The starting design was a helical minibinder of 93 residues, modelled against a CRM domain-containing protein from Spirochaetales.

Target sequence: MLEITSKQRKILEKAAHNLDPIVIIGQNGVTDSLVQMVLNSLKAHELIKVKFNEYKEDRAKYANDIALRTDSTLVRIIGNVAIFYKENEDPSKRKTKLSKAAK

Starting binder sequence: DEERYRRLLREFMREARRAIRAYRRELRAYRRAAAARGEPPDERVVDRLENELYRRLYELADEYGERLGLPDEGYDLFMDVGPYLAQEAERQQ

Predicted complex (target, then binder):
């Protein structure tokens, strides 16, 4: 799980601004199939939004569980949407520039 | 300088609350129309309206966080708490 600075978080949030959620979490919670769907989406897009249909009181818990199980970064939760980031393992396919200039 | 910050924060809250009220009106109108037709509300329409609200609140927080001139750490905090403060204020009304 990548720890990010406030500067890096801002970069990711601006990059995510116009994205629509592409994964929806229903009544069954964080299942193995959901985790795999998030992993596939992160591999394809690096930065995604996940929507919670329920879980008003448990959103932070489930979002952190997803981040842990996908080895991704939870950027922010806004209402019923959470933003996740995982850079592509192949540097040539990386789309989001989290520069070392953040240091 | 403090006066400018307070003015901008009041403006952010006003715009965010306006967005919440517009969403509530649209949702109520949709539900009344569905009830008048004897139909349950379509969950996809309800979800779309909610997503539009959250997107708007996020946009407002981004806009006003920039206009406030917040350093990165302050901007980070504002994105985290600002939209919730607006929703809490509307819940109490």
């Amino acid at each position: 799980m990548l720890e990010i600075t406030s500067k890096q978080r801002k970069i990711l949030e601006k990059a995510a601004h116009n994205l629509d959620p592409i994964v929806i979490i229903g009544q069954n919670g964080v299942t193995d199939s959901l985790v795999q769907m998030v992993l596939n989406s992160l591999k394809a897009h690096e930065l995604i939004k996940v929507k919670f249909n329920e879980y008003k009181e448990d959103r932070a818990k489930y979002a952190n569980d997803i981040a842990l199980r996908t080895d991704s970064t939870l950027v922010r939760i806004i209402g019923n949407v959470a933003i996740f980031y995982k850079e592509n393992e192949d540097p040539s396919k990386r789309k989001t520039k989290l520069s070392k200039a953040a240091k | 300088d403090e006066e400018r910050y307070r003015r901008l924060l009041r403006e952010f809250m006003r715009e965010a609350r306006r967005a919440i009220r517009a969403y509530r009106r649209e949702l109520r109108a949709y539900r009344r129309a569905a009830a008048a037709r004897g139909e349950p509300p379509d969950e996809r329409v309800v979800d779309r309206l909610e997503n539009e609200l959250y997107r708007r609140l996020y946009e407002l927080a981004d806009e006003y966080g920039e206009r406030l001139g917040l350093p990165d750490e302050g901007y980070d905090l504002f994105m985290d708490v600002g939209p919730y403060l607006a929703q809490e204020a509307e819940r109490q009304q």

The binder lay against the target through its second and third helices. The second presented two tyrosines and several acidic side chains, while the third set aspartates against the target's Arg9, Lys10 and Arg76. All structures and binding effects described here were inferred by computation, not observed. Each mutant was made from the best binder so far, the working design, and compared with it.

Taken as a whole, the mutant combining methionine 13 to arginine, glutamate 59 to alanine and glutamate 66 to arginine was predicted to bind far less tightly. No reliable pose emerged. Glu66 had formed salt bridges with the target's Lys10 and Lys14, which an arginine would probably repel. Glu59 had rested on target His17, and Met13 had made no lasting contact.

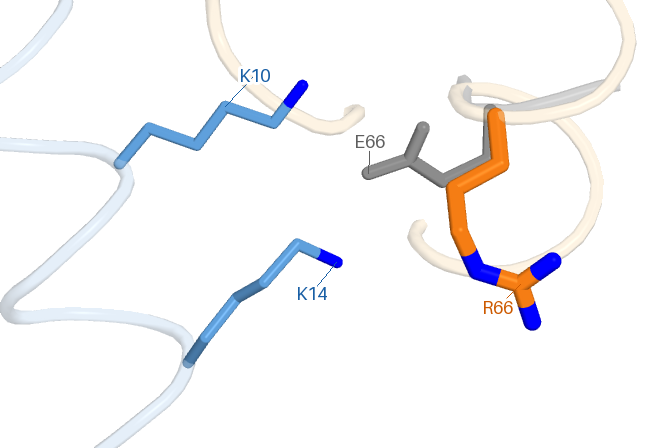
Glutamate 66 to arginine, overlaid on the earlier pose near target Lys10 and Lys14, with the old side chain gray, the new one orange and target residues blue. Dashes in these pictures mark polar contacts in a single prediction; only those that persist from model to model count as bonds in the text.

The sequence containing tyrosine 54 to isoleucine and tyrosine 58 to arginine bound far more loosely in the model, and its placement was uncertain. Tyr54 had lain on target Gly79, while Tyr58 had packed against target Glu13 and Ile78 and hydrogen-bonded to the Glu13 backbone. An arginine may have been unwelcome so near the target's lysines.

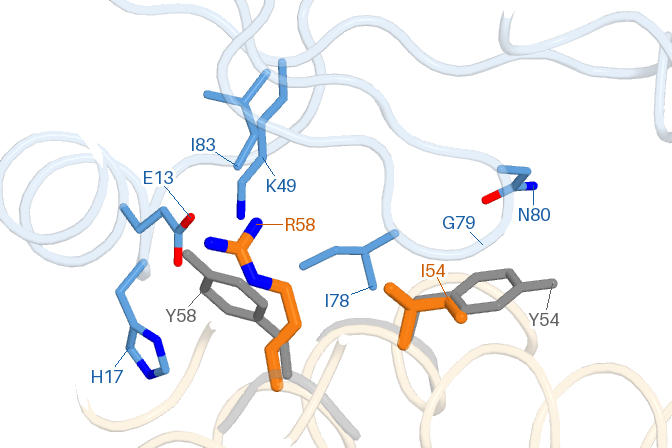
Tyrosine 54 to isoleucine and tyrosine 58 to arginine, overlaid on the earlier pose near target Glu13, Ile78 and Gly79.

I judged aspartate 76 to glutamate with tyrosine 84 to threonine a heavy loss for predicted binding. Tyr84 had no steady contact, but Asp76 had hydrogen-bonded to target Ser6 and paired with target Arg9 and Arg76. Glutamate kept the charge with a longer reach, which may have upset this network and left the pose unresolved.

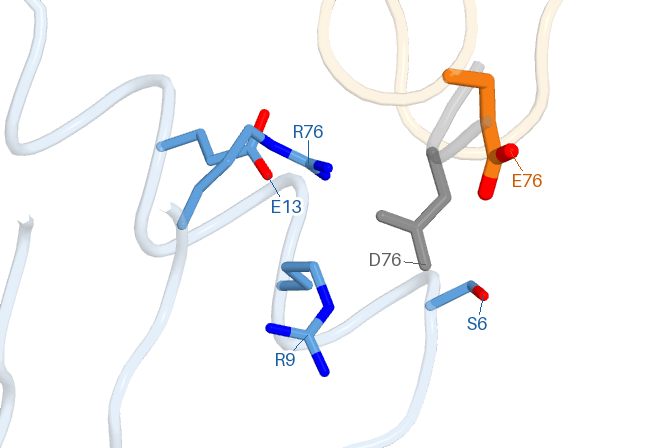
Aspartate 76 to glutamate, overlaid on the earlier pose among target Ser6, Arg9, Glu13 and Arg76.

For tyrosine 58 to phenylalanine with aspartate 72 to asparagine, the computed outcome was a much looser binder with no dependable pose. Phenylalanine lacked the hydroxyl for bonding to the target's Glu13 backbone. Asparagine lacked the charge with which Asp72, seated on target Ser6 and Lys7, had paired with target Lys10. Their separate effects could not be distinguished.

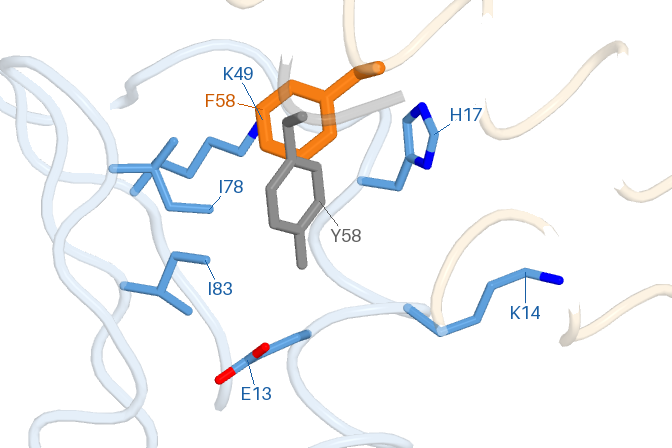
Tyrosine 58 to phenylalanine near target Glu13, His17 and Ile78.

The variant carrying glutamate 43 to lysine and aspartate 72 to glutamate was expected to bind far less tightly and could not be placed with confidence. Glu43 had no regular partner on the target. Position 72 stayed acidic, so its seat on target Ser6 and Lys7 may have required a short side chain, although the charge reversal at 43 could also have mattered.

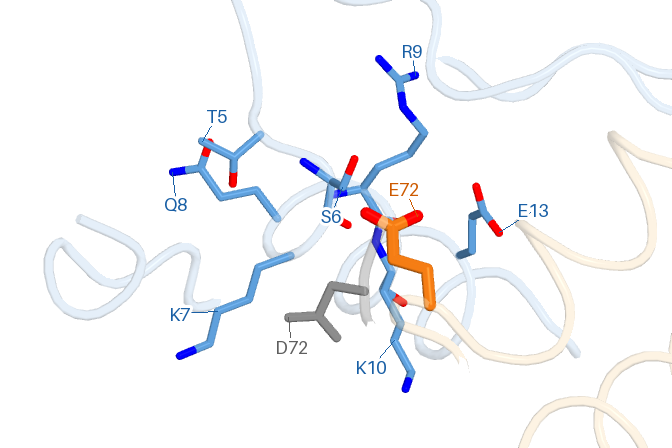
Aspartate 72 to glutamate, overlaid on the earlier pose near target Ser6, Lys7 and Lys10.

The sequence containing tyrosine 58 to isoleucine, tyrosine 84 to alanine and alanine 86 to valine was predicted to bind far more tightly, and became the working design. Ile58 packed against target Glu13 and Lys14, giving up the tyrosine's hydrogen bond and its contact with target Ile78. Ala84 made no steady contact, and Val86 only grazed target Gly79.

The binder also shifted. Its Glu43 gained a salt bridge to target Lys51, Asp47 met target Pro21, and Asn51 hydrogen-bonded to the target's Leu19 backbone. Tyr54 left Gly79 for a largely nonpolar patch formed by the target's His17, Lys49, Ile78 and Ile83, while Glu59 lost target His17 and Glu66 lost target Lys10. The smaller residue at 58 may have allowed this reseating, but it was not tested alone.

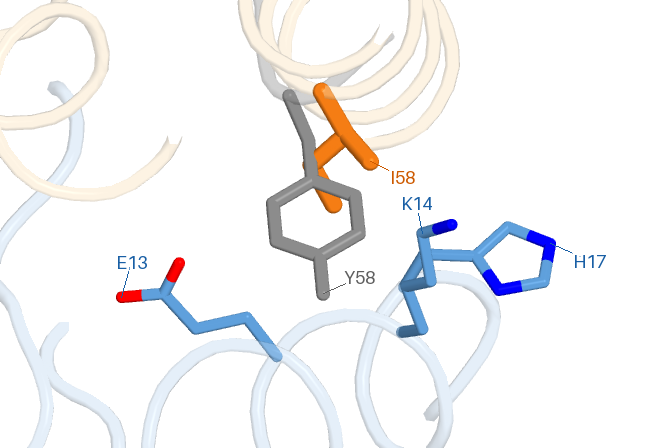
Tyrosine 58 to isoleucine near target Glu13, Lys14 and His17, with the old binder overlaid on the new pose.

I counted aspartate 72 to arginine with glutamate 90 to asparagine as a severe setback for predicted binding. Both removed salt bridge partners, Asp72 for target Lys10 and Glu90 for target Arg59. The new arginine would also have faced target lysines, a plausible reason why no convincing pose was found.

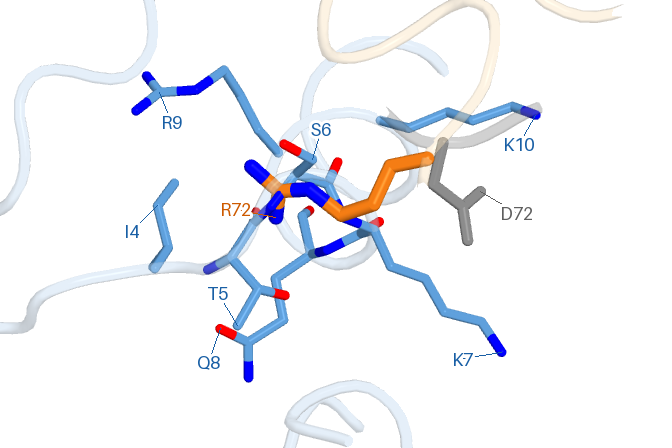
Aspartate 72 to arginine, overlaid on the earlier pose near target Ser6, Lys7 and Lys10.

With tyrosine 23 to phenylalanine and tyrosine 54 to histidine, the prediction was much weaker binding and an uncertain pose. Histidine offered a smaller, more polar ring to the target patch around Ile78 and Ile83, while Tyr23, in the first helix, had no stable target contact. The contacts did not establish which mutation was responsible.

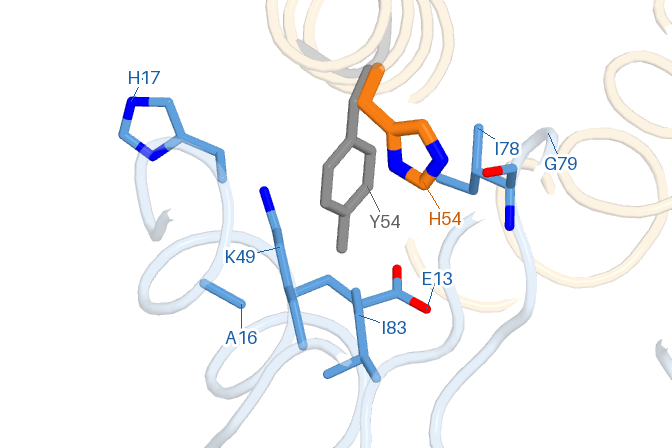
Tyrosine 54 to histidine, overlaid on the earlier pose near target His17, Lys49, Ile78 and Ile83.

As a pair, aspartate 47 to glutamate and glutamate 90 to tyrosine were predicted to weaken binding greatly, leaving no trustworthy pose. Asp47 had rested on target Pro21 and paired with target Lys51, a geometry that a longer acid might have altered. Tyrosine could not replace the salt bridge from Glu90 to target Arg59.

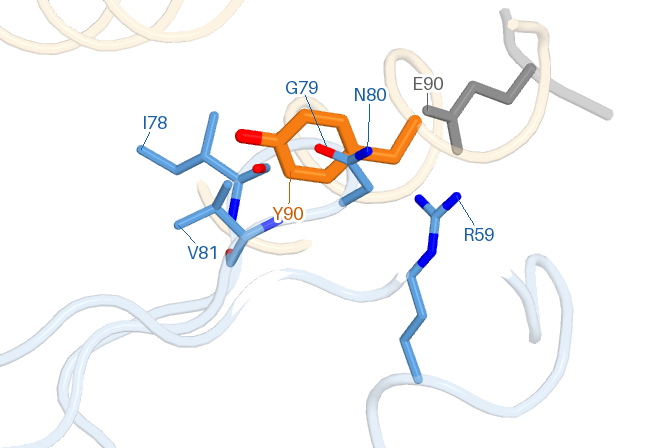
Glutamate 90 to tyrosine, overlaid on the earlier pose near target Arg59.

The sequence containing aspartate 47 to isoleucine, isoleucine 58 to aspartate and tyrosine 75 to glutamate bound far more loosely in the model, without a settled pose. Position 47 lost the charge that had paired with target Lys51. Ile58 and Tyr75 had both packed on target Glu13, the tyrosine also hydrogen-bonding to it, so the new acids probably met repulsion there.

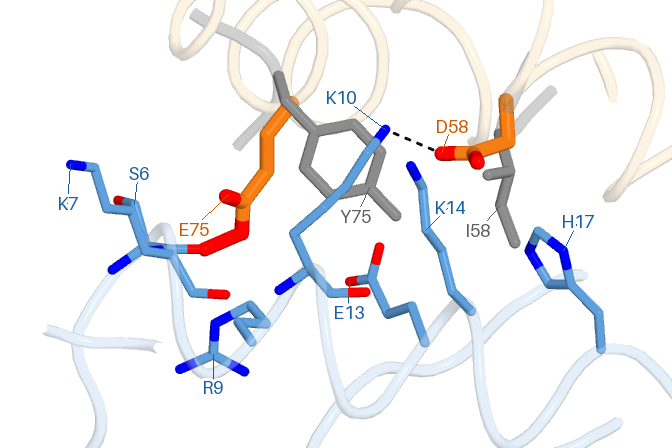
Isoleucine 58 to aspartate and tyrosine 75 to glutamate near target Lys10, Glu13 and Lys14.

I rated aspartate 42 to serine with tyrosine 54 to threonine a large loss for predicted binding, and the pose was indeterminate. Asp42 lay in a loop with no persistent target contact. Threonine, short and branched, probably could not cover the surface between target His17 and Ile78 as a ring could.

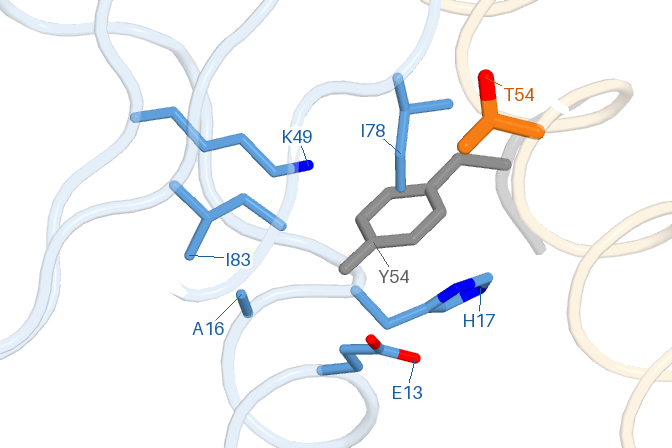
Tyrosine 54 to threonine near target His17, Lys49, Ile78 and Ile83.

For aspartate 62 to glutamate, aspartate 80 to arginine and glutamine 93 to tyrosine, the computed result was far looser binding with no reliable placement. Asp62 had bridged target Lys10 and Lys14, whereas Gln93 had merely brushed target Lys56. The most evident conflict was at 80, where a salt bridge to target Arg76 gave way to a like charge.

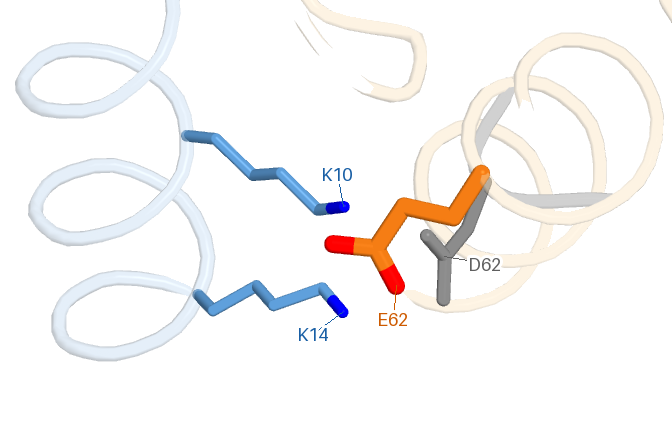
Aspartate 62 to glutamate, overlaid on the earlier pose near target Lys10 and Lys14.

Taken together, glutamate 43 to proline, asparagine 51 to valine and aspartate 80 to tryptophan were expected to bind far less tightly, and gave no credible pose. The new side chains could form neither the salt bridges to target Lys51 and Arg76 nor the hydrogen bonds from Asn51 to target Lys49 and the Leu19 backbone. Proline may also have disturbed the second helix.

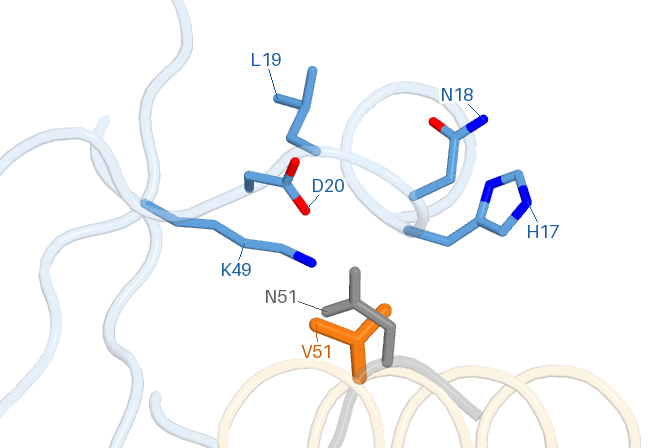
Asparagine 51 to valine, overlaid on the earlier pose near target Leu19 and Lys49.

The sequence containing tyrosine 54 to histidine and arginine 55 to glycine bound more tightly in the model and was carried forward. His54 kept contact with target His17 and Ile78 but lost target Lys49 and Ile83. Gly55 scarcely reached His17, on which the arginine had lain, and the binder's Ile58 now packed there. Since histidine had fared badly alongside Phe23, its partner mutation evidently mattered; removing the arginine perhaps made room around target His17.

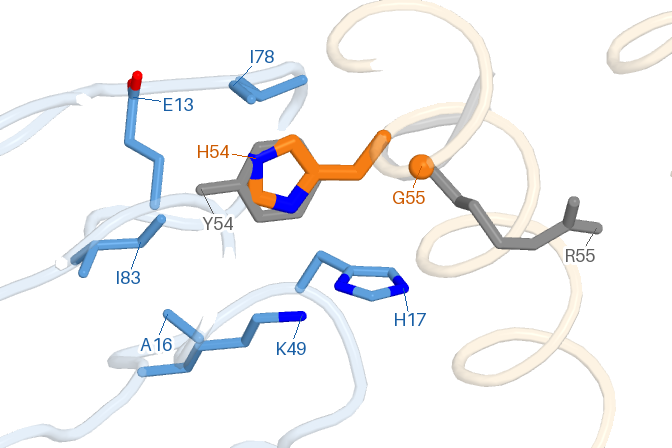
Tyrosine 54 to histidine and arginine 55 to glycine near target His17 and Ile78.

I judged glycine 55 to arginine, glutamate 73 to valine and valine 86 to leucine a major loss for predicted binding, with no well-defined pose. The three original residues had only skimmed target His17, Ser6 and Gly79, respectively. Restored bulk at 55 might have crowded His17, but earlier working designs had accommodated arginine, so the explanation remained incomplete.

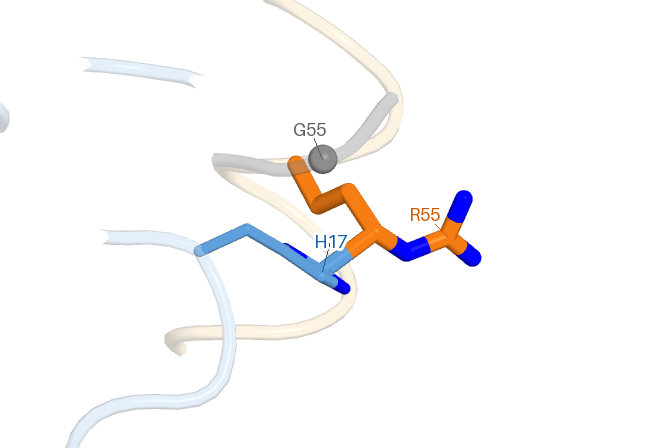
Glycine 55 to arginine beside target His17.

With glutamate 50 to asparagine and aspartate 72 to glutamine, the prediction was a much looser binder of uncertain placement. Glu50 had only lightly touched target Lys51, Asn80 and Val81. Glutamine, longer than aspartate and uncharged, could not keep the salt bridge to target Lys10, which seemed the likelier cause.

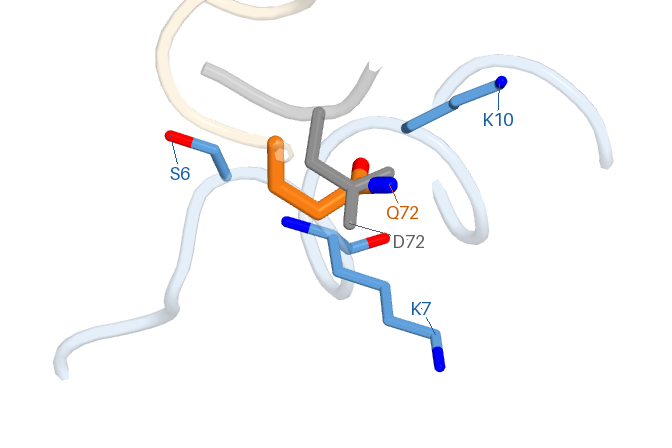
Aspartate 72 to glutamine near target Ser6, Lys7 and Lys10.

The variant with tyrosine 75 to methionine and aspartate 80 to threonine was expected to bind far less tightly, and its pose was unresolved. Methionine lacked the ring that had lain on target Lys10 and Glu13 and the hydroxyl suited to bonding with the latter. Threonine had no charge to offer target Arg76.

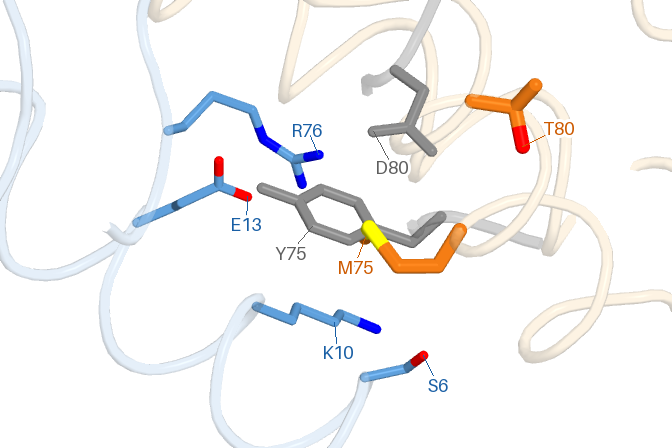
Tyrosine 75 to methionine and aspartate 80 to threonine, overlaid on the earlier pose near target Lys10, Glu13 and Arg76.

The sequence containing histidine 54 to phenylalanine and proline 83 to alanine was predicted to bind more tightly and became the working design. Phe54 added target Glu13, Lys49 and Ile83 to the histidine's contacts, suggesting that a nonpolar ring filled the patch better. Ala83 only grazed target Arg76, Ile77 and Ile78, where proline had packed on Arg76 and Ile78, but it may have favored a more regular helix. The binder's Glu50 gained a salt bridge to target Lys51, while Met79 lost a backbone hydrogen bond to target Arg76.

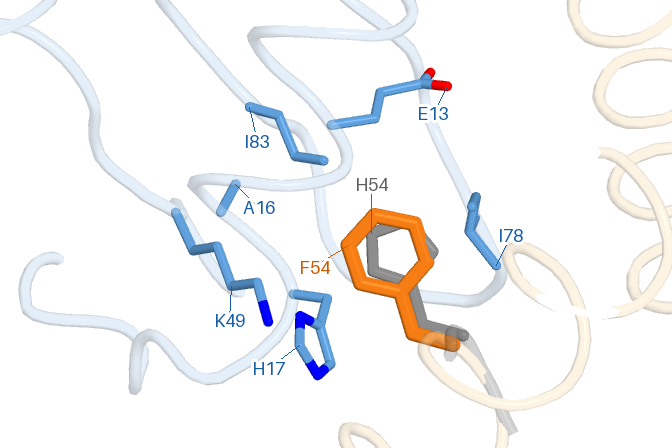
Histidine 54 to phenylalanine among target Glu13, His17, Lys49, Ile78 and Ile83.

I counted aspartate 47 to arginine with alanine 83 to histidine as a loss for predicted binding. Arg47 stayed on target Pro21 and turned a like-charge encounter with target Asp20 into a salt bridge, but gave up the bridge to target Lys51. His83 packed on target Ile77 and hydrogen-bonded to its backbone. These gains apparently did not repay the lost bridge or the added bulk.

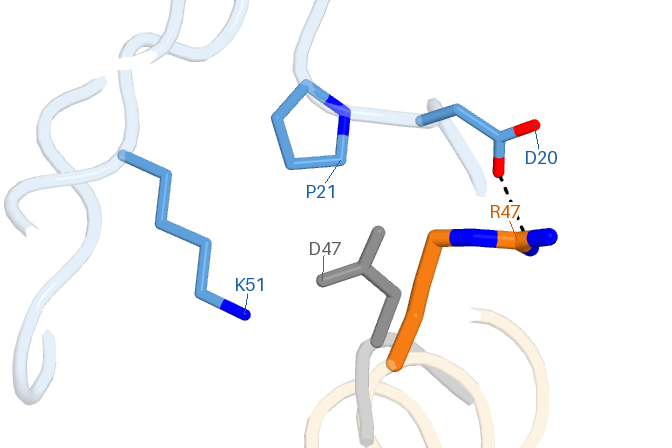
Aspartate 47 to arginine near target Asp20, Pro21 and Lys51.

The best design was therefore the working design containing Phe54, Gly55, Ile58, Ala83, Ala84 and Val86. It had a confidently modelled interface and was predicted to bind far more tightly than the start.

Final binder sequence: DEERYRRLLREFMREARRAIRAYRRELRAYRRAAAARGEPPDERVVDRLENELFGRLIELADEYGERLGLPDEGYDLFMDVGAALVQEAERQQ

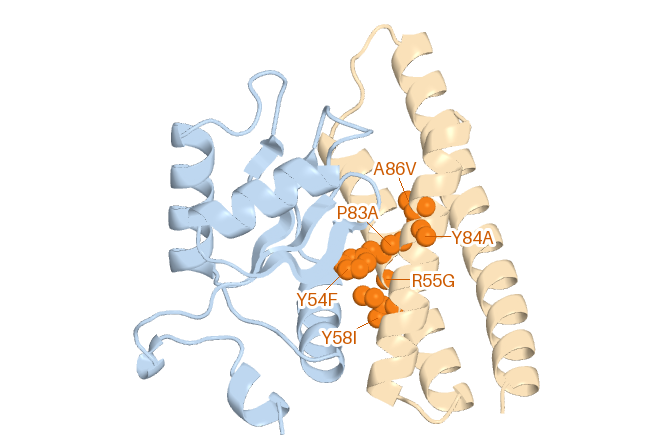
The final complex, with the target pale blue, the binder pale orange and side chains that differ from the start as orange spheres.

Overall, the predictions favored a compact nonpolar center surrounded by acids. The center had phenylalanine at binder position 54 over the target's His17, Lys49, Ile78 and Ile83, with isoleucine at 58 against target Lys14 and His17 and small residues at 55 and 83. Around it, the binder's Asp62 and Asp72 paired with target Lys10, Asp76 and Asp80 with target Arg76, Glu90 with target Arg59, and Glu43, Asp47 and Glu50 with target Lys51. The binder's Asn51 supplied hydrogen bonds to the target loop at Leu19 and Asp20, and Tyr75 supplied one to target Glu13.

The predictions disfavored mutants that neutralized or reversed these acids, lengthened the aspartates, removed the ring at 54 or put a charge at 58. Because every mutant carried several mutations, these preferences remained inferences about individual positions, even for Asp72, where every replacement tried accompanied a large predicted loss.